Client: Which surface of the target does this binder cover?

Consultant: It lies across a sheet of strands rich in aromatic and aliphatic side chains, reaching the adjoining loops and a helix. The structures and every effect on binding are computed predictions, not measurements.

Client: The target is a DUF1254 domain-containing protein from a Chlamydiota bacterium: MKKLLSLLLVLMPLTVLAHDVNIYDSYYITWHRYKANFGVEKTFVEFPNRPTETQTNFLKIAYTWDSNILYSFSGYFPPMGNLNPRDFFDNMLCRASDYPYVVLSSAIYEDGDGYWVLDYSSKDMSKNTIVYTRSVVSPFNAYILQAVFPYGYTHHFEYFIDTFKIRCDCDK

Our first template is this 65-residue minibinder: DELEAVLKALIKKFDNGKMNLQDIFMAAFQAIIDYLRDHIDDDSEEELDKFLKQIDKLIEKFLKK

In silico complex, binder last:
């Protein structure tokens, strides 16, 4: 613990730590940490308030509204393992451009934990709204985060997306 | 309403063999998000539950093929 903290202080300048603590922690202190279980994986994401939970036989869904932004999180439940990340993301991007949507940007990458990630933004031309999406594929499941907001808004959706974490009780 | 129209289109595409399971999941997820966005101030939980159950029936029908 103390050794890890010392390493973090060396790798993260004090000005960056002080800036993040003073701005993000005080503003987001009332945000709700949402936790969910998907078999061997446990997910964490922060919502601006306690989300409404609902589900189908195949999806677990949490969502909430704050300041004209819809925040949503979903995952397959029961978990759907062994998905091909490229095929899954290609299918998602194909659907993302269905009328009335236009994809504005997209990126597919492998993160530092070995999960595959799709980030994309799109515009609903009929409603003049932006949809920002992050999807993550692990060996054990797939997850989708979306924030929907009016075009031209400055928003806290980046914090929502950035708080998403997967922890696995997996045998490696 | 708009939710019912999306469901009818999904069912028709599935019945025509033009969709796989992932397409159905993605279309359902998108329709749920569109519904929530459009009904932010409505008492919409019963309509959402009805839609989710219809999606379950569609997915179960697909899995039986």
């Amino acid at each position: 613990m103390k050794k890890l903290l010392s390493l973090l202080l060396v790798l993260m300048p004090l000005t960056v730590l002080a800036h993040d603590v003073n701005i993000y922690d005080s503003y987001y202190i009332t945000w709700h940490r949402y936790k969910a279980n998907f078999g061997v994986e446990k997910t964490f994401v922060e919502f601006p308030n306690r989300p409404t939970e609902t589900q189908t036989n195949f999806l677990k869904i949490a969502y909430t509204w704050d300041s004209n932004i819809l925040y949503s999180f979903s995952g397959y439940f029961p978990p759907m393992g062994n998905l091909n990340p490229r095929d899954f993301f290609d299918n998602m991007l194909c659907r993302a451009s269905d009328y009335p949507y236009v994809v504005l940007s997209s990126a597919i990458y492998e993160d530092g934990d070995g999960y595959w990630v799709l980030d994309y933004s799109s515009k609903d031309m009929s409603k003049n709204t932006i949809v920002y999406t992050r999807s993550v594929v692990s060996p054990f499941n797939a997850y989708i985060l979306q924030a929907v907001f009016p075009y031209g808004y400055t928003h806290h959706f980046e914090y929502f997306i950035d708080t998403f974490k997967i922890r696995c009780d997996c045998d490696k | 309403d708009e939710l019912e129209a999306v469901l009818k289109a999904l069912i028709k595409k599935f019945d025509n063999g033009k969709m796989n399971l992932q397409d159905i999941f993605m279309a359902a997820f998108q329709a749920i998000i569109d519904y929530l966005r459009d009904h932010i101030d409505d008492d919409s939980e019963e309509e959402l539950d009805k839609f989710l159950k219809q999606i379950d029936k569609l997915i179960e029908k697909f899995l039986k093929k």

Mutated residues are always the binder's, and their contact partners the target's. What does D23S/D38P do? In helix 2, D23 hydrogen-bonds to N91 and D38 forms a salt bridge with K127.

Consultant: The design is predicted to bind far more weakly, with no reliable placement. Proline removes the charge and may distort the helix end, though serine could also contribute.

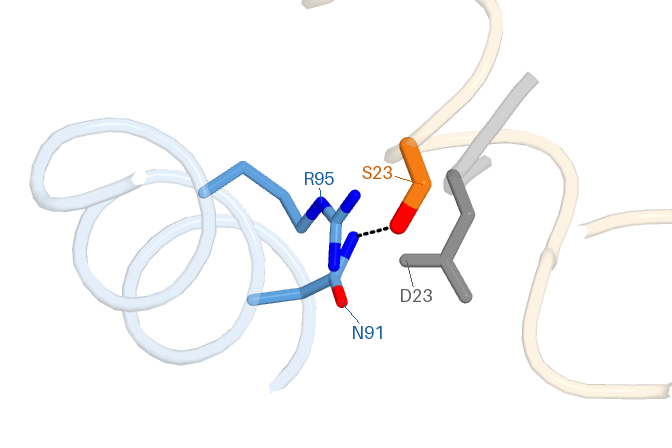
D23S near target N91 and R95, with the old side chain gray, the new one orange and target residues blue. Only one of the repeated predictions is pictured each time, with dashes for its possible hydrogen bonds; the text goes by what most predictions agree on, which may be fewer bonds.

Client: And I33V/L36G/R37A? I33 grazes L70, L36 rests on Y63 and L70, and R37 bonds with Y101 and D124.

Consultant: Binding is much less likely, by the model, and the pose is uncertain. Glycine plausibly both empties a hydrophobic contact and loosens helix 2.

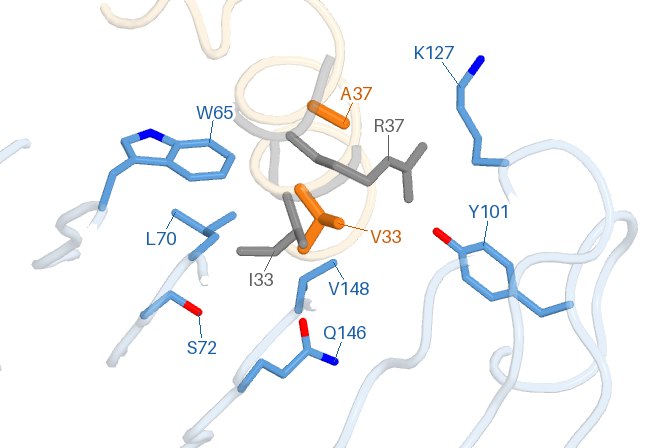
R37A and I33V laid onto the template's pose, near target L70, Y101 and V148.

Client: What about F25Y/A27N? F25 sits against F58, Y76 and M80, while A27 just reaches R95.

Consultant: Predicted binding is about the same, so the template stays. Y25 keeps aromatic packing and hydrogen-bonds to S74, and N27 bonds to R95. These bonds may only repay the cost of shedding water.

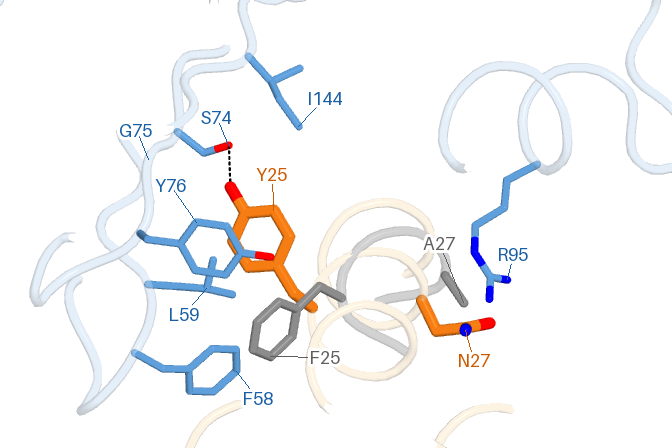
F25Y and A27N with target F58, S74, Y76 and R95.

Client: F29L/L36P? F29 covers S74, I144 and Q146; L36 covers Y63 and L70.

Consultant: This design is far less likely to bind, by the model. No clear arrangement emerges, but proline, lacking a backbone NH, probably disrupts helix 2.

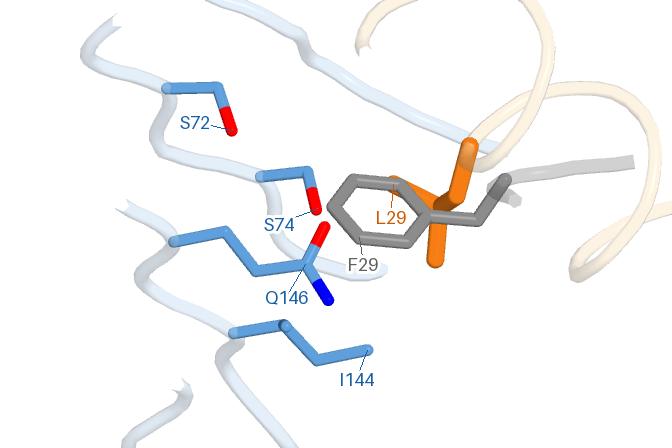
F29L beside target S74, I144 and Q146.

Client: How about D38I/D56W? D38 pairs with K127, and D56 in helix 3 bonds to the backbone of N57.

Consultant: Much weaker binding is predicted, without a dependable pose. Isoleucine cannot form the salt bridge, and tryptophan may crowd the target's loop.

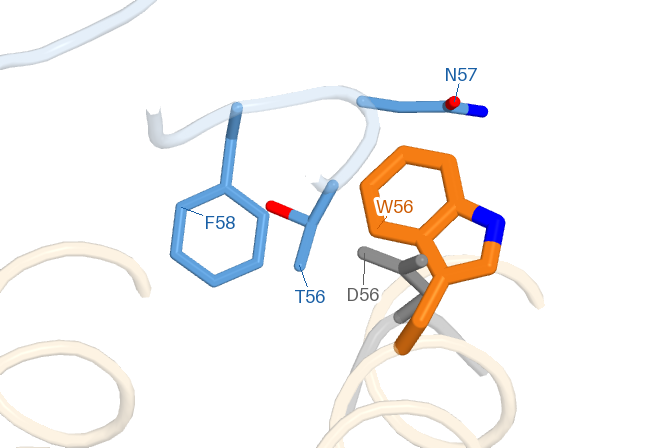
D56W beside target T56, N57 and F58.

Client: M19H/L52F? Loop residue M19 brushes R95, and L52 in helix 3 meets T54 and T56.

Consultant: It is predicted to bind more weakly. Its contacts are unresolved, so crowding by phenylalanine is only a guess.

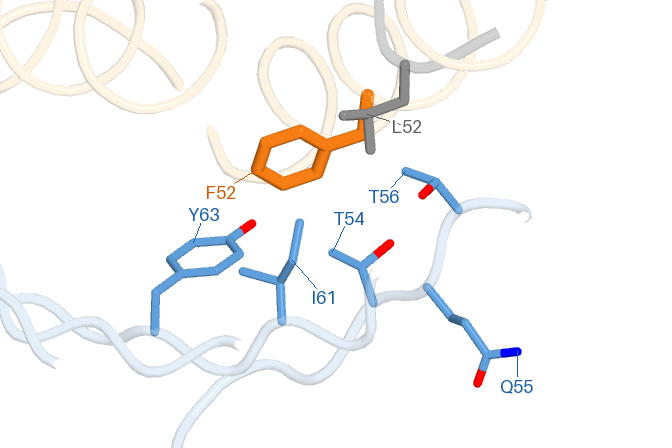
L52F near target T54, T56 and I61.

Client: What of Q22D/F29I/Q30L, in helix 2? Q22 leans on F88, F29 on S74, I144 and Q146, and Q30 hardly reaches Y101.

Consultant: This one is predicted to bind more tightly and becomes the template. D22 keeps F88 and hydrogen-bonds to Y76, I29 touches S74, and L30 lies against R95. Binder F25 also gains packing, so a smaller residue at 29 may let the helix settle, although no mutation can be credited alone.

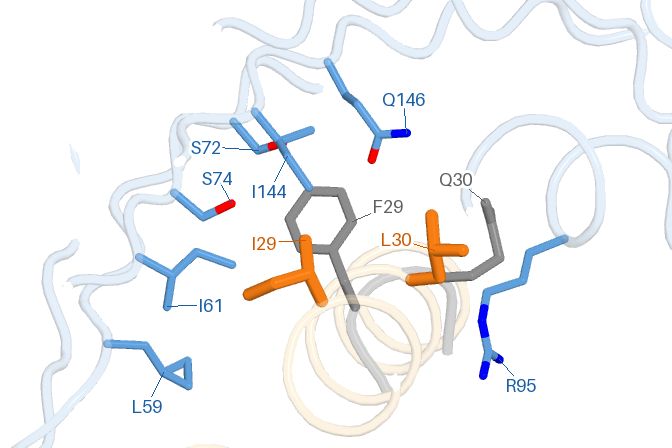
F29I and Q30L with target S74, R95 and I144.

Client: From there, A27G/I32L? A27 skims R95, and I32 rests on I61.

Consultant: The model makes binding much less likely and leaves the placement unsettled. Glycine may destabilize the helix, and leucine may fit I61 less well.

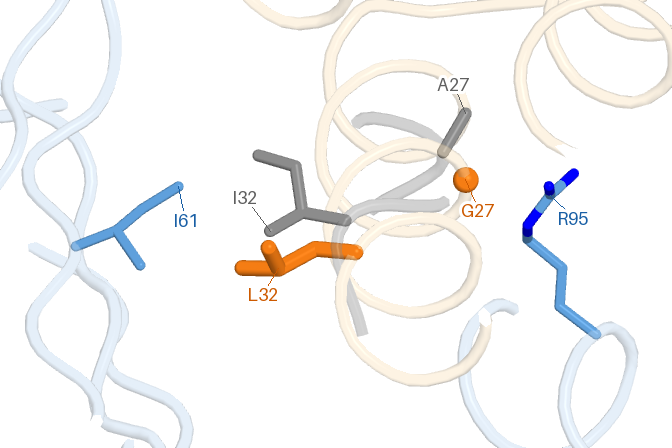
I32L and A27G with target I61 and R95.

Client: F25R/E45L/L52F? F25 nestles among L59, Y76, F88 and I144, E45 touches T52, and L52 meets T54, T56 and L59.

Consultant: Weaker binding is predicted, with no trustworthy pose. Burying arginine's charge in a hydrophobic patch is one plausible cost.

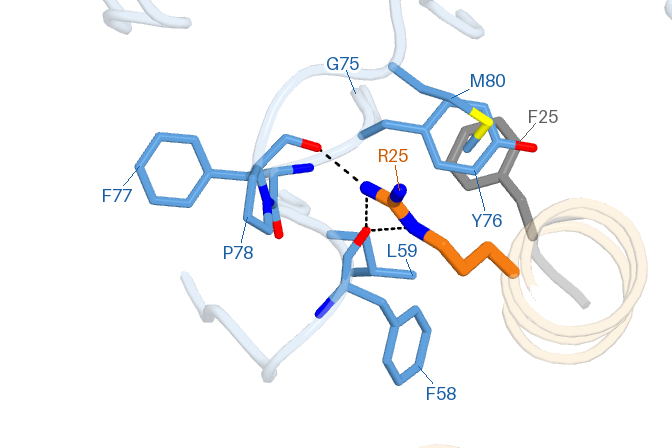
F25R near target F58, L59 and Y76.

Client: And E45N/L48Y/D56T, in helix 3? E45 contacts T52, L48 contacts Y63, and D56 bonds to T56 and N57.

Consultant: By the model, it is less likely to bind. The geometry is uncertain; tyrosine may be too bulky, or threonine may miss aspartate's bonds.

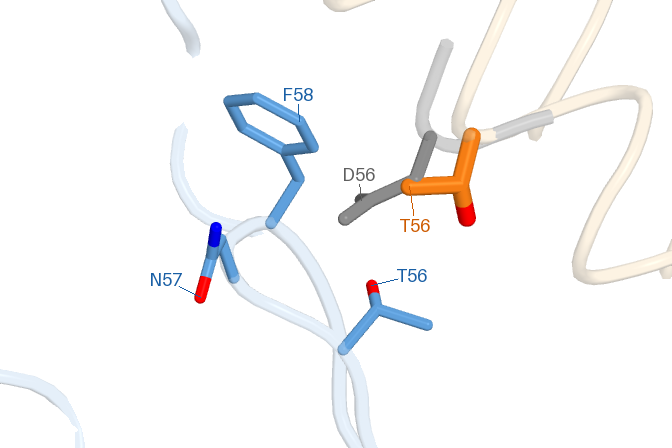
D56T beside target T56, N57 and F58.

Client: I33V/Q54D? I33 lies on L70, while Q54 in helix 3 has no consistent partner.

Consultant: Tighter binding is predicted, and both mutations enter the template. V33 only brushes L70, S72, Q146 and V148, and D54 makes no lasting contact, so the contacts don't explain the gain.

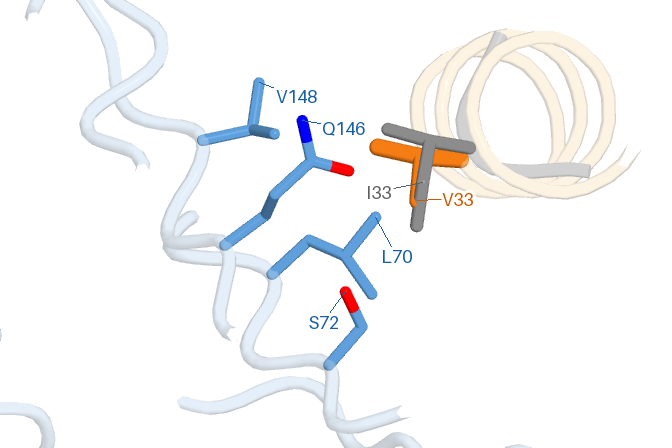
I33V among target L70, S72, Q146 and V148.

Client: What about F25A/E45P? F25 fills the patch around L59, Y76 and F88; E45 now lacks a regular partner.

Consultant: The pair is predicted to bind far more weakly, with no settled pose. Either the lost ring or a proline early in helix 3 could be responsible; this design cannot separate them.

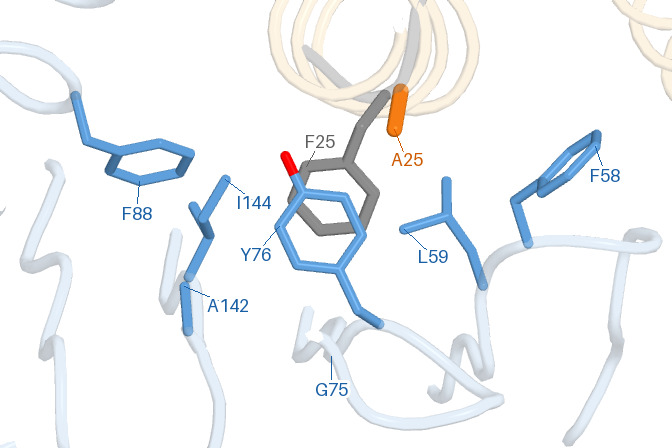
F25A with target L59, Y76, F88 and I144.

Client: R37A/D56N? R37 bonds to Y101 and T129, pairs with D124, and touches W65, V148 and the similarly charged K127. D56 bonds to T56 and N57.

Consultant: Predicted binding is essentially unchanged, and so we keep the template. A37 retains only V148, while N56 touches T56 and F58 without the hydrogen bonds. Those polar links seem dispensable here, perhaps offset by less repulsion from K127.

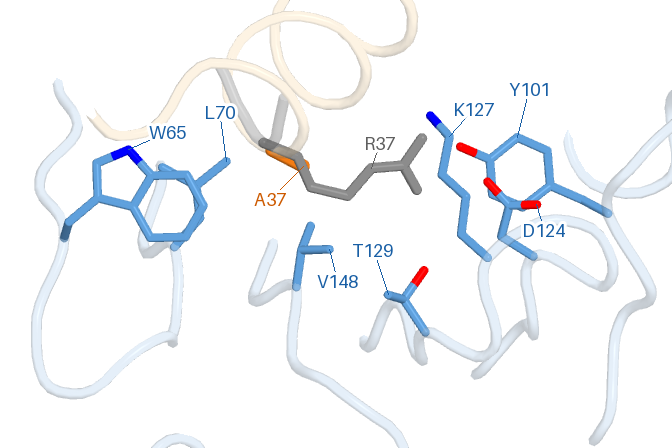
R37A with target Y101, D124, K127 and V148.

Client: D22E/F25L/R37L? D22 bonds to Y76, F25 reaches F88 and I144, and R37 pairs with D124.

Consultant: That design is predicted to bind more weakly. E22 makes a backbone hydrogen bond with Y76 but leaves F88, L25 loses F88 and I144, and L37 keeps W65 and V148. Poorer coverage of F88 may matter.

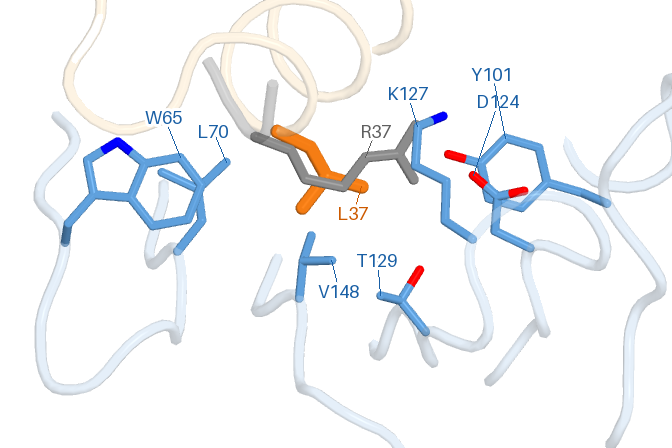
R37L with target W65, D124 and V148.

Client: How does N20K/D34Y/L36K fare? Loop residue N20 grazes N91, D34 bonds to Y101, and L36 sits on Y63 and L70.

Consultant: It is much less likely to bind, by the model, and has no convincing placement. Lysine's charge probably suits the hydrophobic site at 36 poorly, and tyrosine may disturb the Y101 bond.

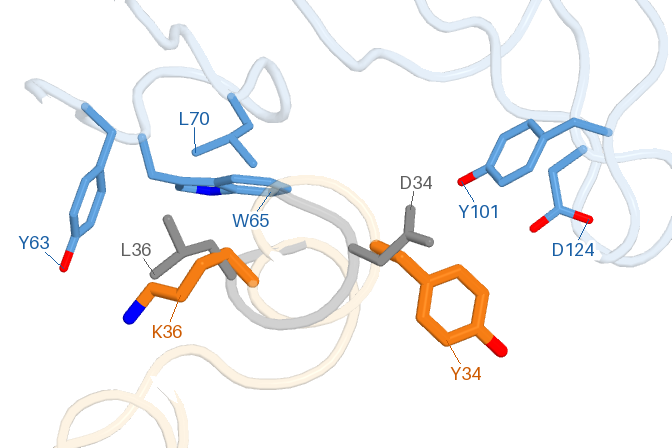
L36K and D34Y near target Y63, L70 and Y101.

Client: A28K/L48N/D56S? A28 skims L59, L48 rests on Y63, and D56 holds T56 and N57.

Consultant: Far weaker binding is expected, and the new contacts are unclear. Polar side chains facing L59 and Y63 are plausible liabilities.

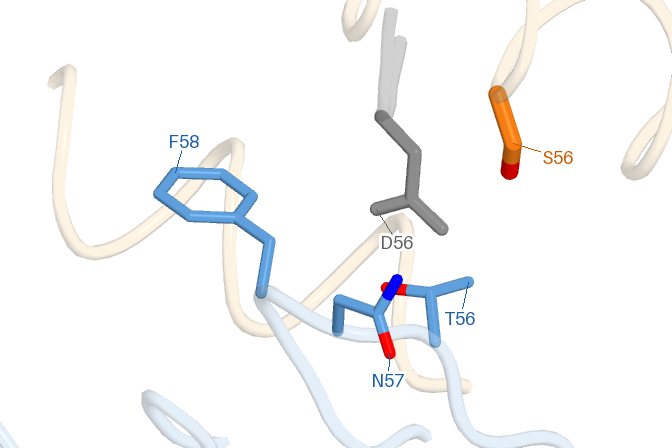
D56S laid onto the template's pose, beside target T56, N57 and F58.

Client: And A27W/L36Y? A27 lightly touches R95; L36 lies against Y63 and L70.

Consultant: Predicted binding is much weaker. W27 lies on R95 and Y36 keeps leucine's partners, but binder L48 loses Y63. The larger rings may displace neighboring packing.

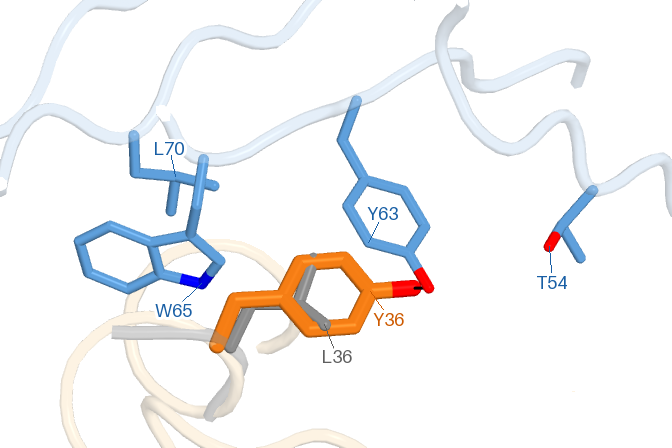
L36Y among target Y63, W65 and L70.

Client: N20V/F25L/D38V? N20 brushes N91, F25 spans the patch from F58 to I144, and D38 pairs with K127.

Consultant: The model predicts much weaker binding. V20 has no stable partner, L25 keeps only F58, L59 and Y76, and V38 scarcely reaches K127. Binder D22 also loses its Y76 bond, so several losses probably add up.

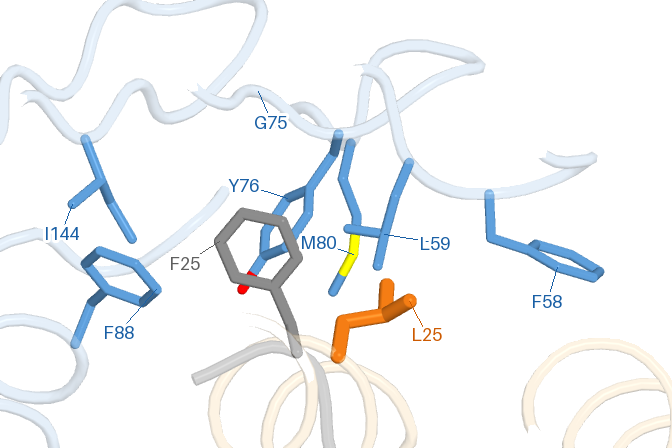
F25L with target F58, L59, Y76 and F88.

Client: F25A/R37A/S44A? F25 occupies that same patch, R37 bonds with Y101, T129 and D124, and S44 in helix 3 has no persistent contact.

Consultant: It is predicted to bind far more tightly and becomes the template. A25 touches Y76, A37 touches V148, and A44 grazes Y63. Binder D22 gains packing against Y76 and L83, and D23 against N91. Small, helix-favoring alanines may let the binder seat closer, though their shares are unknown. The ring at 25 is evidently dispensable here, which casts suspicion on the proline in F25A/E45P.

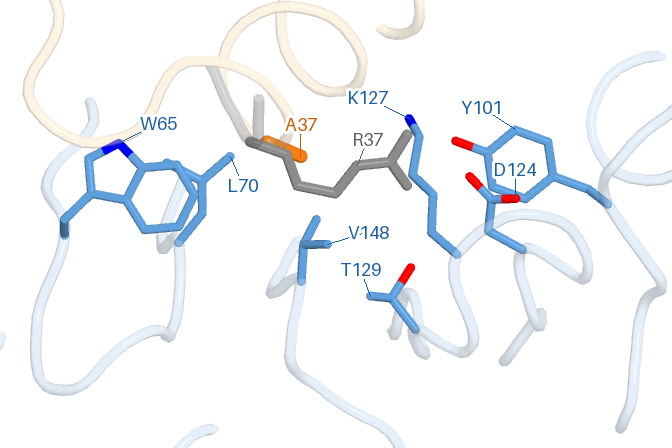
R37A near target W65, Y101, D124 and V148.

Client: Which design is best overall?

Consultant: That one, carrying Q22D/F25A/F29I/Q30L/I33V/R37A/S44A/Q54D. Its interface is confidently modelled, and it is predicted to bind far more tightly than the start: DELEAVLKALIKKFDNGKMNLDDIAMAAILAIVDYLADHIDDDAEEELDKFLKDIDKLIEKFLKK

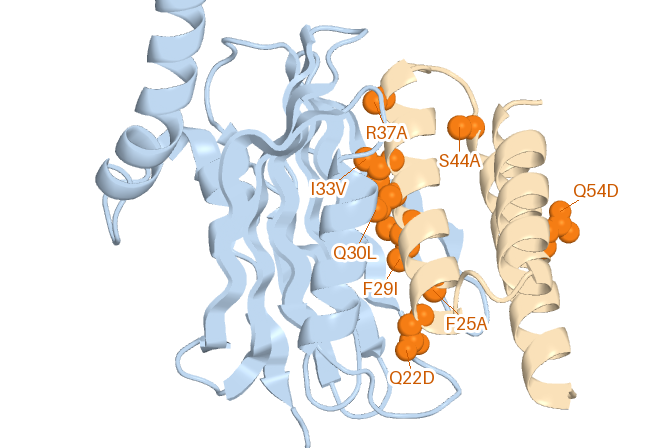
The final complex, with the target pale blue, the binder pale orange and side chains that differ from the start as orange spheres.

Client: So what does this target want from a binder?

Consultant: The predictions favor an intact helix 2 with modestly sized hydrophobic side chains: binder M26 on target F88 and M92, I29 on L59 and I144, I32 on I61, and L36 on Y63 and L70. Helix 3 extends that face, with L48 on target Y63, L52 on T54 and L59, and I59 and L63 on F58. Aspartates suit the rim, where binder D22, D23, D34 and D38 meet Y76, N91, Y101 and K127, respectively. Alanines at 25, 37 and 44 are favored as a set.

Since the mutations come in groups, the warnings are inferences: avoid proline or glycine in the helices, charges against hydrophobic patches, bulky rings replacing the leucines at 36, 48 and 52, and removing the acid at 38.